# Binding a phenylalanine patch on a DUF4377 protein

A phenylalanine on a strand of the DUF4377 domain-containing protein from *Calidithermus terrae* offers a binder a flat, nonpolar ring to lean against. An isoleucine and a leucine extend this patch, and arginines lie around it. The binder considered here is an 87-residue minibinder that meets the site with four strands.

Target sequence: MLSVEPETRPCPGEAQRRCLALEDLTPGGWGRFALPEIAGFAFEPGYRYTLQVAVEGGSTPQTARLRLLEVVSQKWLGPVPEGIVLEVAPTLENCPGTASRECLMIRDVRGEAKGPWRPFSGTIEGFSFEEGYLYRIVVSFERQPDPRAATSLRYRMLRLLEKMPVVR

Starting binder sequence: GKYFEIIYLTLYTFESLYEIIEEQFPDEYEEIVELLEEKKEKEYEPGESFEVLVESEKIDIVIEVYYVKDSDGPPYYDFIIYIFYNQ

A model of the two together, with the target as the first chain:
Amino acid sequence: MLSVEPETRPCPGEAQRRCLALEDLTPGGWGRFALPEIAGFAFEPGYRYTLQVAVEGGSTPQTARLRLLEVVSQKWLGPVPEGIVLEVAPTLENCPGTASRECLMIRDVRGEAKGPWRPFSGTIEGFSFEEGYLYRIVVSFERQPDPRAATSLRYRMLRLLEKMPVVR
Amino acid sequence: GKYFEIIYLTLYTFESLYEIIEEQFPDEYEEIVELLEEKKEKEYEPGESFEVLVESEKIDIVIEVYYVKDSDGPPYYDFIIYIFYNQ
Repeated sequence: MLSVEPETRPCPGEAQRRCLALEDLTPGGWGRFALPEIAGFAFEPGYRYTLQVAVEGGSTPQTARLRLLEVVSQKWLGPVPEGIVLEVAPTLENCPGTASRECLMIRDVRGEAKGPWRPFSGTIEGFSFEEGYLYRIVVSFERQPDPRAATSLRYRMLRLLEKMPVVR
Repeated sequence: GKYFEIIYLTLYTFESLYEIIEEQFPDEYEEIVELLEEKKEKEYEPGESFEVLVESEKIDIVIEVYYVKDSDGPPYYDFIIYIFYNQ
């Protein structure tokens, strides 16, 4: 389990090269170290990540070759764009009037207040749902141009603020 | 410039909503009330929602209606009003 800092730093011994700033969260592990990349991991500055990785080669922090297994958590530490904050529940539920578990469960977050959980059968452009995580996102709204759509609104994610695993 | 605005209202009755809509959106008021009265005839379960859409020369209005029934208090409605300004 690795923590990734939101900013890269110069690679050890190669000041012109940028490295991920990493911490091995395993007690007695590698501690803090830096690598230019982790295979399969798309780093975006501004996030603190927690990753699960496989070691594919190298026995030291300086020589390690790592592959992403899972982005376990992700938190945006940069500027929050103007928009509406939604939480997305970690499990799908039945859409109203059906037995099909296809609806996201969302709620509005307004400062310290949170609205009720509500089923949502549409799509949120730019958002990819994975079961088992509580999400917090910033969205904007547009009129839905397709007259055949079930809703008058189109949701678009402006920023993923947080992806948190539900405790196991 | 603004593309849209959102108004959140927590109210016990539709009549309270209608007073606010009449004051703030007088041109759209009659159509909003007509659509809401039609939709509210159906009995809804807690957590169910519905929406109405009103389009006018100046604005498009979407109103989402959520029934909230909490065991600790009287039932109420959450209304979310989306206002899109026509350019």

All structures and binding effects described here are computed predictions, and nothing has been measured.

The phenylalanine is target Phe141. Binder Phe4 and Ile6 on strand 1 gather around it, together with Tyr82 and Phe84 on strand 4. Strands 2 and 3 supply acidic side chains that meet target Arg118, Arg143 and Ser152. Mutations always refer to the binder, and each design is compared with its parent, the best design up to that point.

## The central patch and its polar rim

The first design combines p.Tyr8Phe, p.Leu53Tyr and p.Phe84Gln, and it ranks lower than the starting binder. In the parent, Tyr8 hydrogen-bonds to target Asp108, Leu53 rests against target Arg143, and Phe84 lies across target Phe141, Glu142, Arg143 and Leu153. The variant cannot be placed reliably, so its contacts are unknown. A polar amide seems a poor substitute for the Phe84 ring, but the three effects cannot be separated.

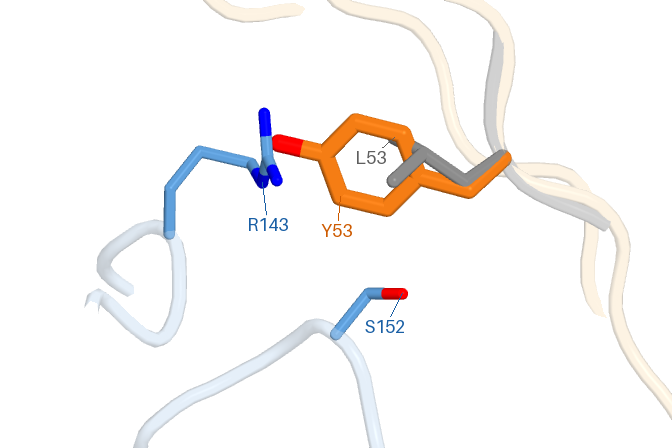
The p.Leu53Tyr mutation, overlaid on the parent's pose near target Arg143 and Ser152, with the old side chain gray, the new one orange and target residues blue. Dashes in these pictures mark polar contacts in a single prediction; only those that persist from model to model count as bonds in the text.

On its own, p.Glu51Asp on strand 2 is expected to hurt. The parent's glutamate hydrogen-bonds to both the side chain and the backbone of Ser152, in a target loop. Aspartate keeps the charge but is one methylene shorter, which may make that geometry less comfortable. There is no dependable model of this complex to check the idea against.

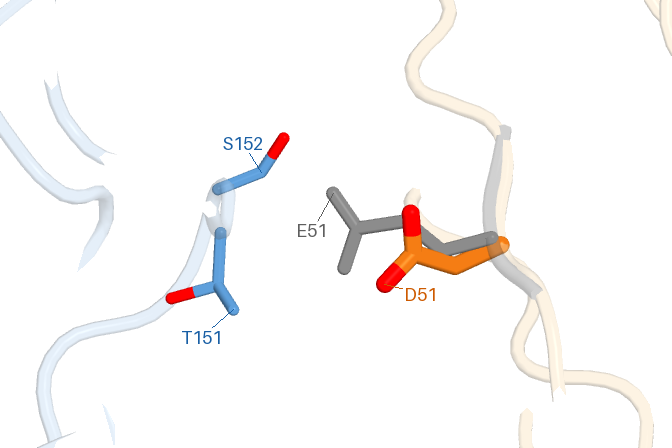
The p.Glu51Asp mutation beside target Thr151 and Ser152, superimposed on the parent's pose.

Together, p.Asp60Arg, p.Tyr66Leu and p.Phe84Met rank far worse. On the parent's strand 3, Asp60 forms a salt bridge with target Arg143, while Tyr66 lies against target Arg118 and hydrogen-bonds to it. The mutations put a positive charge where an acid faced an arginine and remove two aromatic rings. Any of these changes could be costly, and the variant's position on the target is uncertain.

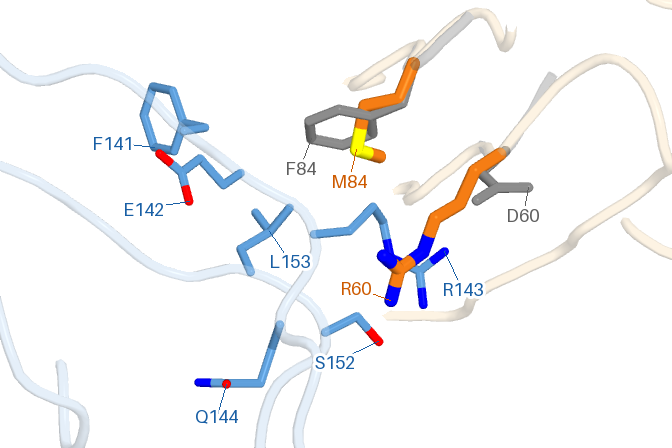
The p.Phe84Met and p.Asp60Arg mutations on the parent's pose, with target Phe141, Glu142, Arg143 and Leu153 among the residues shown.

## Strand 1 and the Asp108–Arg110 edge

A design carrying p.Tyr8Phe, p.Glu55Phe and p.Tyr82Phe ranks about level with the starting binder, which remains the parent. Phe8 still contacts target Asp108 and Arg110, without the hydrogen bond, and Phe82 still covers target Phe141 and Leu153. On strand 2, Phe55 trades a salt bridge with target Arg143 for simple packing, and binder Leu53 loses touch with that arginine. A flat result can mean either neutral changes or effects that cancel.

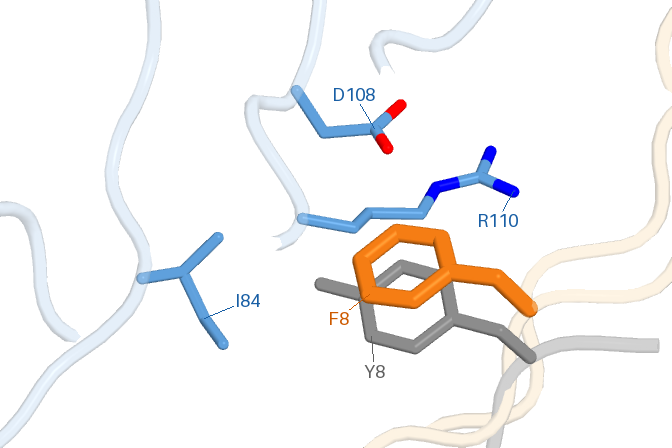
The p.Tyr8Phe mutation of this combination, with target Ile84, Asp108 and Arg110.

Made alone, p.Tyr8Phe ranks far higher, and this design becomes the parent. The ring stays against target Asp108 and Arg110, while the hydroxyl and its hydrogen bond disappear. Elsewhere, binder Tyr66 gives up its hydrogen bond to target Arg118 and gains contact with target Pro116, and binder Glu51 settles against target Ser152.

Perhaps the hydroxyl's bond did not repay the cost of removing it from water. The result also suggests that the mutations at 55 and 82, separately or together, offset this gain in the previous design.

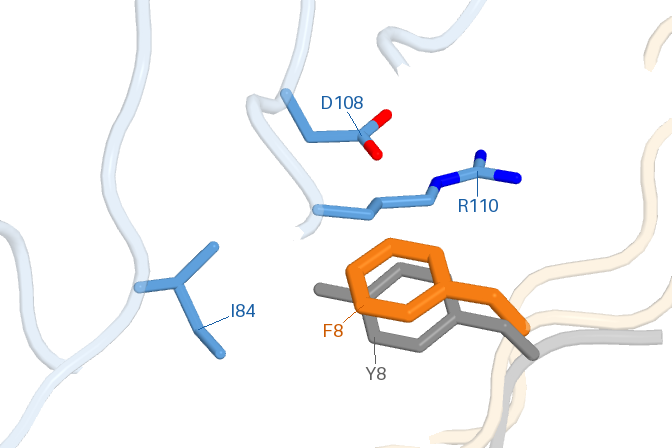
The single mutation p.Tyr8Phe, facing target Ile84, Asp108 and Arg110.

## The loop at Pro96 and Gly97

Reversing a charge on strand 2 with p.Glu48Lys is expected to hurt considerably. Glu48 touches target Pro96 in the parent, whereas lysine finds no lasting partner. Binder Asp78 also loses its salt bridge with target Arg110. An arginine-rich site may disfavor the added positive charge.

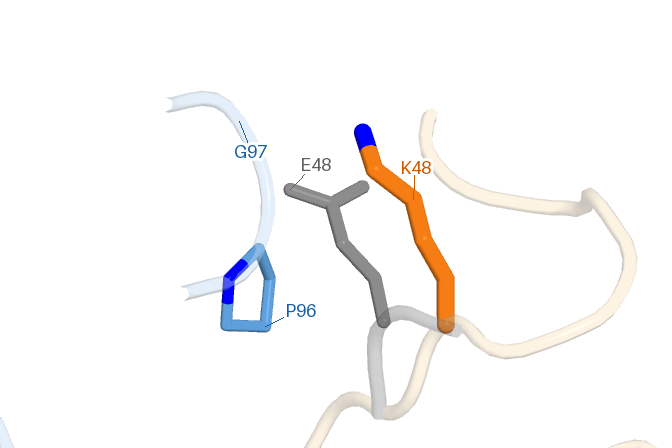
The p.Glu48Lys mutation near target Pro96 and Gly97.

The combination of p.Phe8Gln, p.Glu45Asn and p.Glu48Phe ranks much lower. Gln8 only grazes target Asp108 and Arg110, where the ring made firm contact. In a binder loop, Asn45 loses the glutamate's faint touch on target Gly97, while Phe48 keeps contact with target Pro96. Lost ring packing and the removal of two negative charges are both plausible causes.

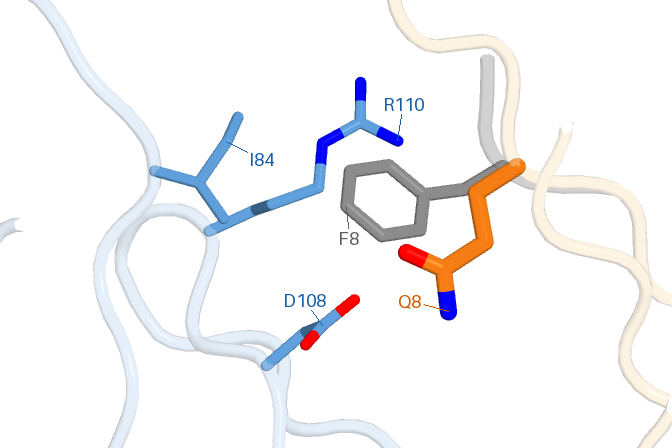
The p.Phe8Gln mutation with target Ile84, Asp108 and Arg110.

## Strands 1 and 4 across the site

With p.Tyr82Val, the ranking is essentially unchanged, and the parent is kept. Valine is much smaller than tyrosine, yet it still reaches target Phe141 and Leu153, and binder Glu64 now contacts that leucine too. Its branched side chain also suits a strand. Position 82 apparently does not need a ring.

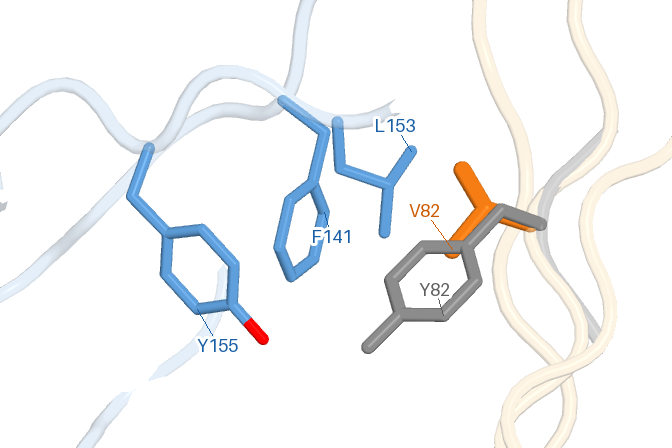
The p.Tyr82Val mutation among target Phe141, Leu153 and Tyr155.

The strand 1 mutation p.Thr10Asp is expected to help, and it joins Phe8 in a new parent. Threonine only brushes target Arg110, and aspartate makes no persistent contact in this model, so direct contacts do not explain the gain. Longer-range attraction to the arginines is one possibility. Binder Glu48 also eases away from target Pro96, suggesting that this packing is dispensable.

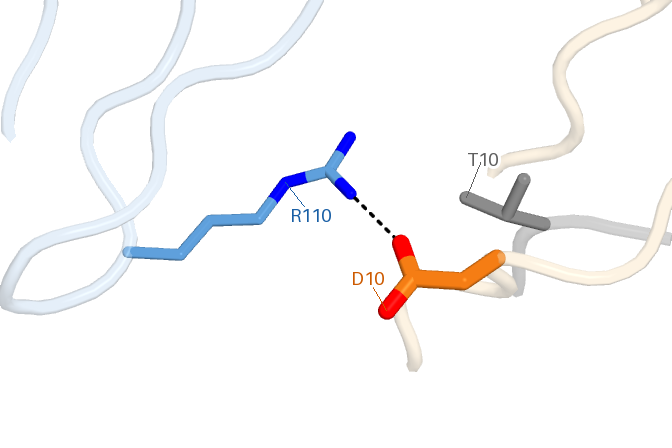
The p.Thr10Asp mutation and target Arg110.

The design with p.Phe84Met alone ranks far below the new parent. Phe84 spans target Phe141, Glu142, Arg143 and Leu153, and with methionine there the complex has no trustworthy arrangement. Methionine is nonpolar but narrow and flexible, so hydrophobicity alone seems insufficient. This mutation may also account for some of the earlier loss in the combination that contained it.

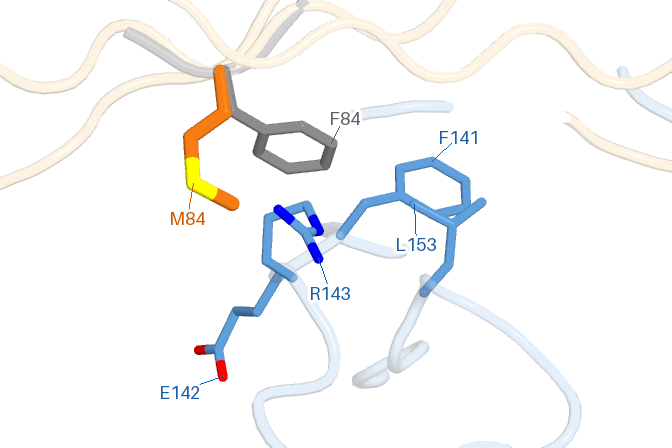
The p.Phe84Met mutation laid over the parent's pose, with target Phe141, Glu142, Arg143 and Leu153.

Combining p.Phe4Tyr, p.Val68Pro and p.Tyr82Ile gives a design that ranks worse. Tyr4 gains a hydrogen bond to the backbone of target Phe141 but leaves target Ser140. Ile82 keeps target Leu153 and loses Phe141, and Pro68 drops valine's contact with target Pro116. Proline also lacks the backbone NH used in strand pairing, so it could disturb strand 3. No single cause is isolated.

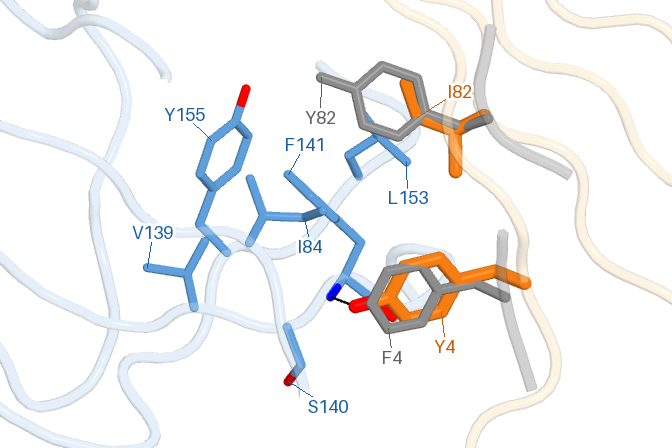
The p.Phe4Tyr and p.Tyr82Ile mutations, with target residues including Ser140, Phe141 and Leu153.

On strand 4, p.Ile80Gln makes little difference to the ranking and is not retained. Isoleucine sits at the fringe of target Asp108 and Arg118, while glutamine hydrogen-bonds to Asp108. The new bond may merely replace those that both groups would otherwise make with water.

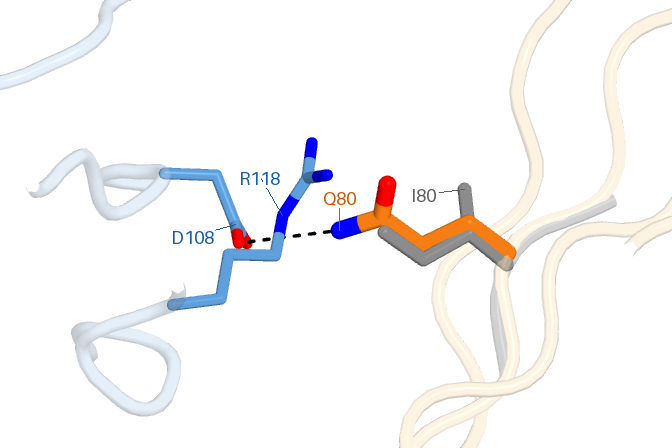
The p.Ile80Gln mutation with target Asp108 and Arg118.

Adding a hydroxyl through p.Phe84Tyr is expected to hurt greatly. The parent's ring fits against target Phe141, Leu153 and their neighbors, but the tyrosine variant yields no convincing bound structure. The hydroxyl may lack room or a polar partner. Taken with methionine, this points to a close preference for the shape and chemistry of phenylalanine.

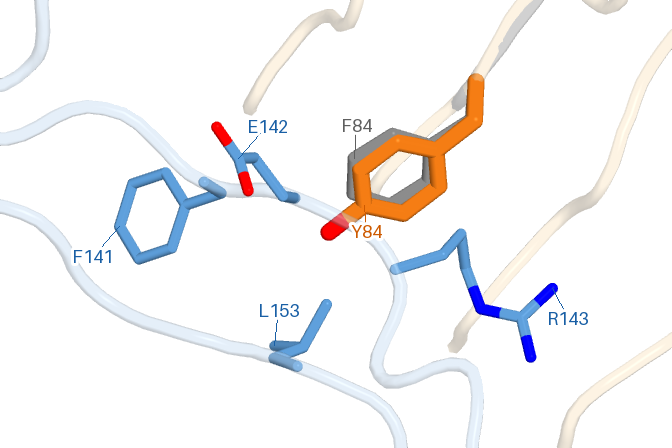
The p.Phe84Tyr mutation in the parent's pose, beside target Phe141, Glu142, Arg143 and Leu153.

## Arg143 and the Thr151–Ser152 loop

Trimming a strand 2 side chain with p.Leu53Ala leaves the ranking about where it was, so the parent stays. Leucine lies along target Arg143, whereas alanine scarcely reaches it or target Ser152. Binder Val62 now contacts the arginine, which may compensate.

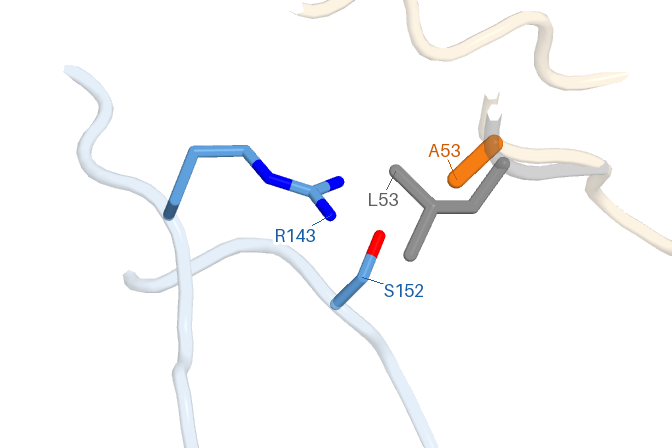
The p.Leu53Ala mutation near target Arg143 and Ser152.

The p.Asp60Val design ranks lower. Valine touches target Arg143 but cannot reproduce aspartate's salt bridge, and binder Leu53 loses its contact with the same residue. A complementary charge appears more useful at position 60 than nonpolar contact.

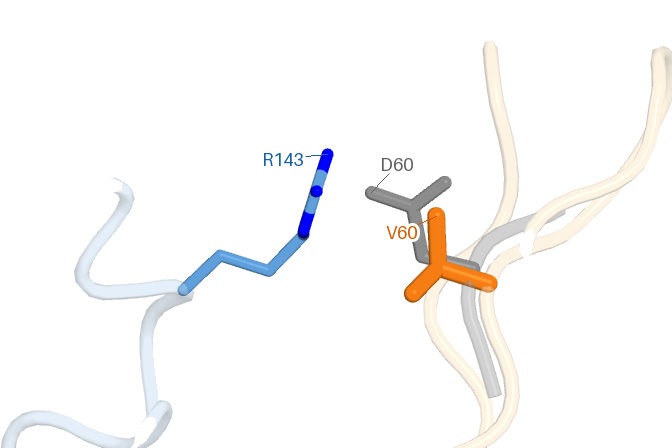
The p.Asp60Val mutation facing target Arg143.

A design with p.Phe4Trp, p.Glu48Asp and p.Glu51Ile ranks far worse. In the parent, Phe4 rests on target Ser140 and Phe141, Glu48 lightly touches target Pro96, and Glu51 hydrogen-bonds to target Thr151 and Ser152. Isoleucine's side chain cannot make those bonds, and tryptophan may be too bulky. Both explanations are tentative because the variant's binding mode is unresolved.

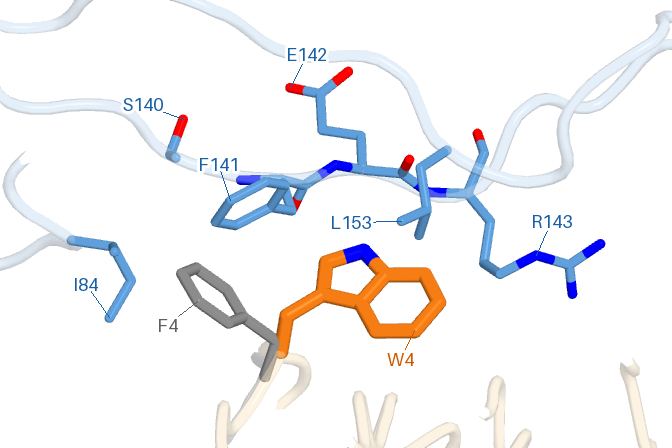
The p.Phe4Trp mutation superimposed on the parent's pose, with target residues including Ile84, Ser140 and Phe141.

Introducing p.Glu51Asp, p.Leu53Tyr and p.Lys58Asp together is expected to hurt substantially. Asp51 retains hydrogen bonds to target Thr151 and Ser152, although it no longer packs against Thr151. Tyr53 contacts target Arg143 and Ser152, and binder loop position 58 has no stable target contact before or after. These modest changes do not explain so large a drop, though p.Glu51Asp also ranked lower alone in the starting binder.

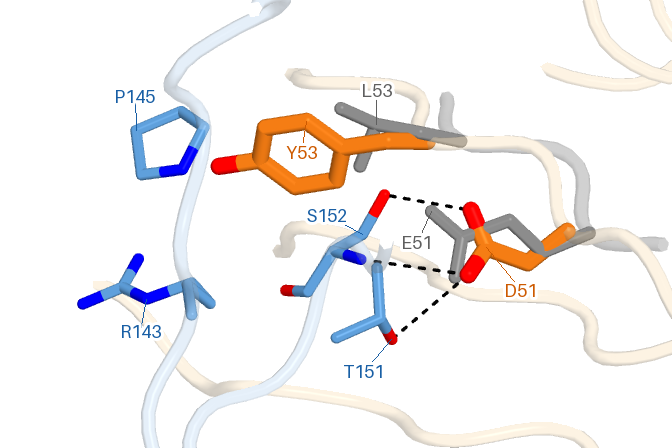
The p.Glu51Asp and p.Leu53Tyr mutations with target Arg143, Pro145, Thr151 and Ser152.

## The nonpolar surface around Phe141

The design combining p.Ile6Val, p.Tyr76Leu and p.Tyr82Val ranks higher and replaces the parent. Val6 preserves contact with target Ile84 and Phe141, as Val82 does with target Phe141 and Leu153. On strand 4, Leu76 loses tyrosine's marginal contact with target Pro116.

The rim also rearranges. Binder Asp10 meets target Pro116 as binder Val68 and Asp78 leave it, and Asp78 loses its salt bridge with target Arg110. Binder Glu45 gains a hydrogen bond to the backbone of target Gly97. Smaller side chains may let the sheet settle more favorably, but the gain belongs to the combination, since p.Tyr82Val alone was neutral in an earlier parent.

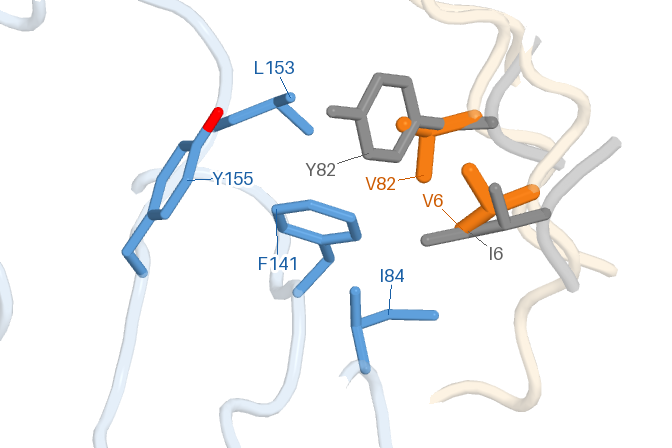
The p.Tyr82Val and p.Ile6Val mutations with target Ile84, Phe141, Leu153 and Tyr155.

## The whole interface

This design is the best overall. It carries p.Ile6Val, p.Tyr8Phe, p.Thr10Asp, p.Tyr76Leu and p.Tyr82Val, ranks far above the starting binder, and has a confidently predicted interface.

Final binder sequence: GKYFEVIFLDLYTFESLYEIIEEQFPDEYEEIVELLEEKKEKEYEPGESFEVLVESEKIDIVIEVYYVKDSDGPPLYDFIIVIFYNQ

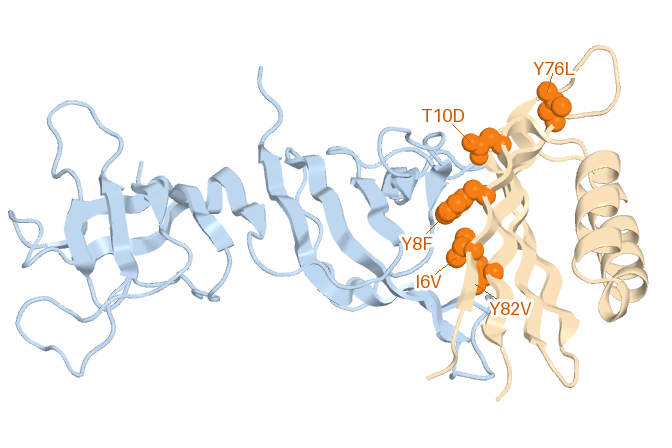
The final complex, with the target pale blue, the binder pale orange and side chains that differ from the start shown as orange spheres.

The predictions favor a nonpolar center, with binder Phe4, Val6, Val62, Val82 and Phe84 covering the patch formed by target Ile84, Phe141 and Leu153. Valine is sufficient at positions 6 and 82, whereas position 84 strongly prefers phenylalanine to methionine or tyrosine. Phenylalanine is also the favored residue at position 8, even though its target neighbors Asp108 and Arg110 are charged.

Around the rim, the predictions favor acidic side chains. In the final model, binder Asp10 pairs with target Arg110, Glu55 and Asp60 with target Arg143, and Glu64 with target Arg118, which binder Tyr66 also contacts. Glutamate is preferred at position 51, against the target's Thr151–Ser152 loop.

The changes to avoid are replacing Phe84, putting a hydroxyl on Phe8, shortening Glu51, exchanging Asp60 for a nonpolar residue and placing lysine at position 48. An added hydrogen bond is not in itself expected to improve binding here, where the predictions favor well-fitted nonpolar side chains bordered by negative charge.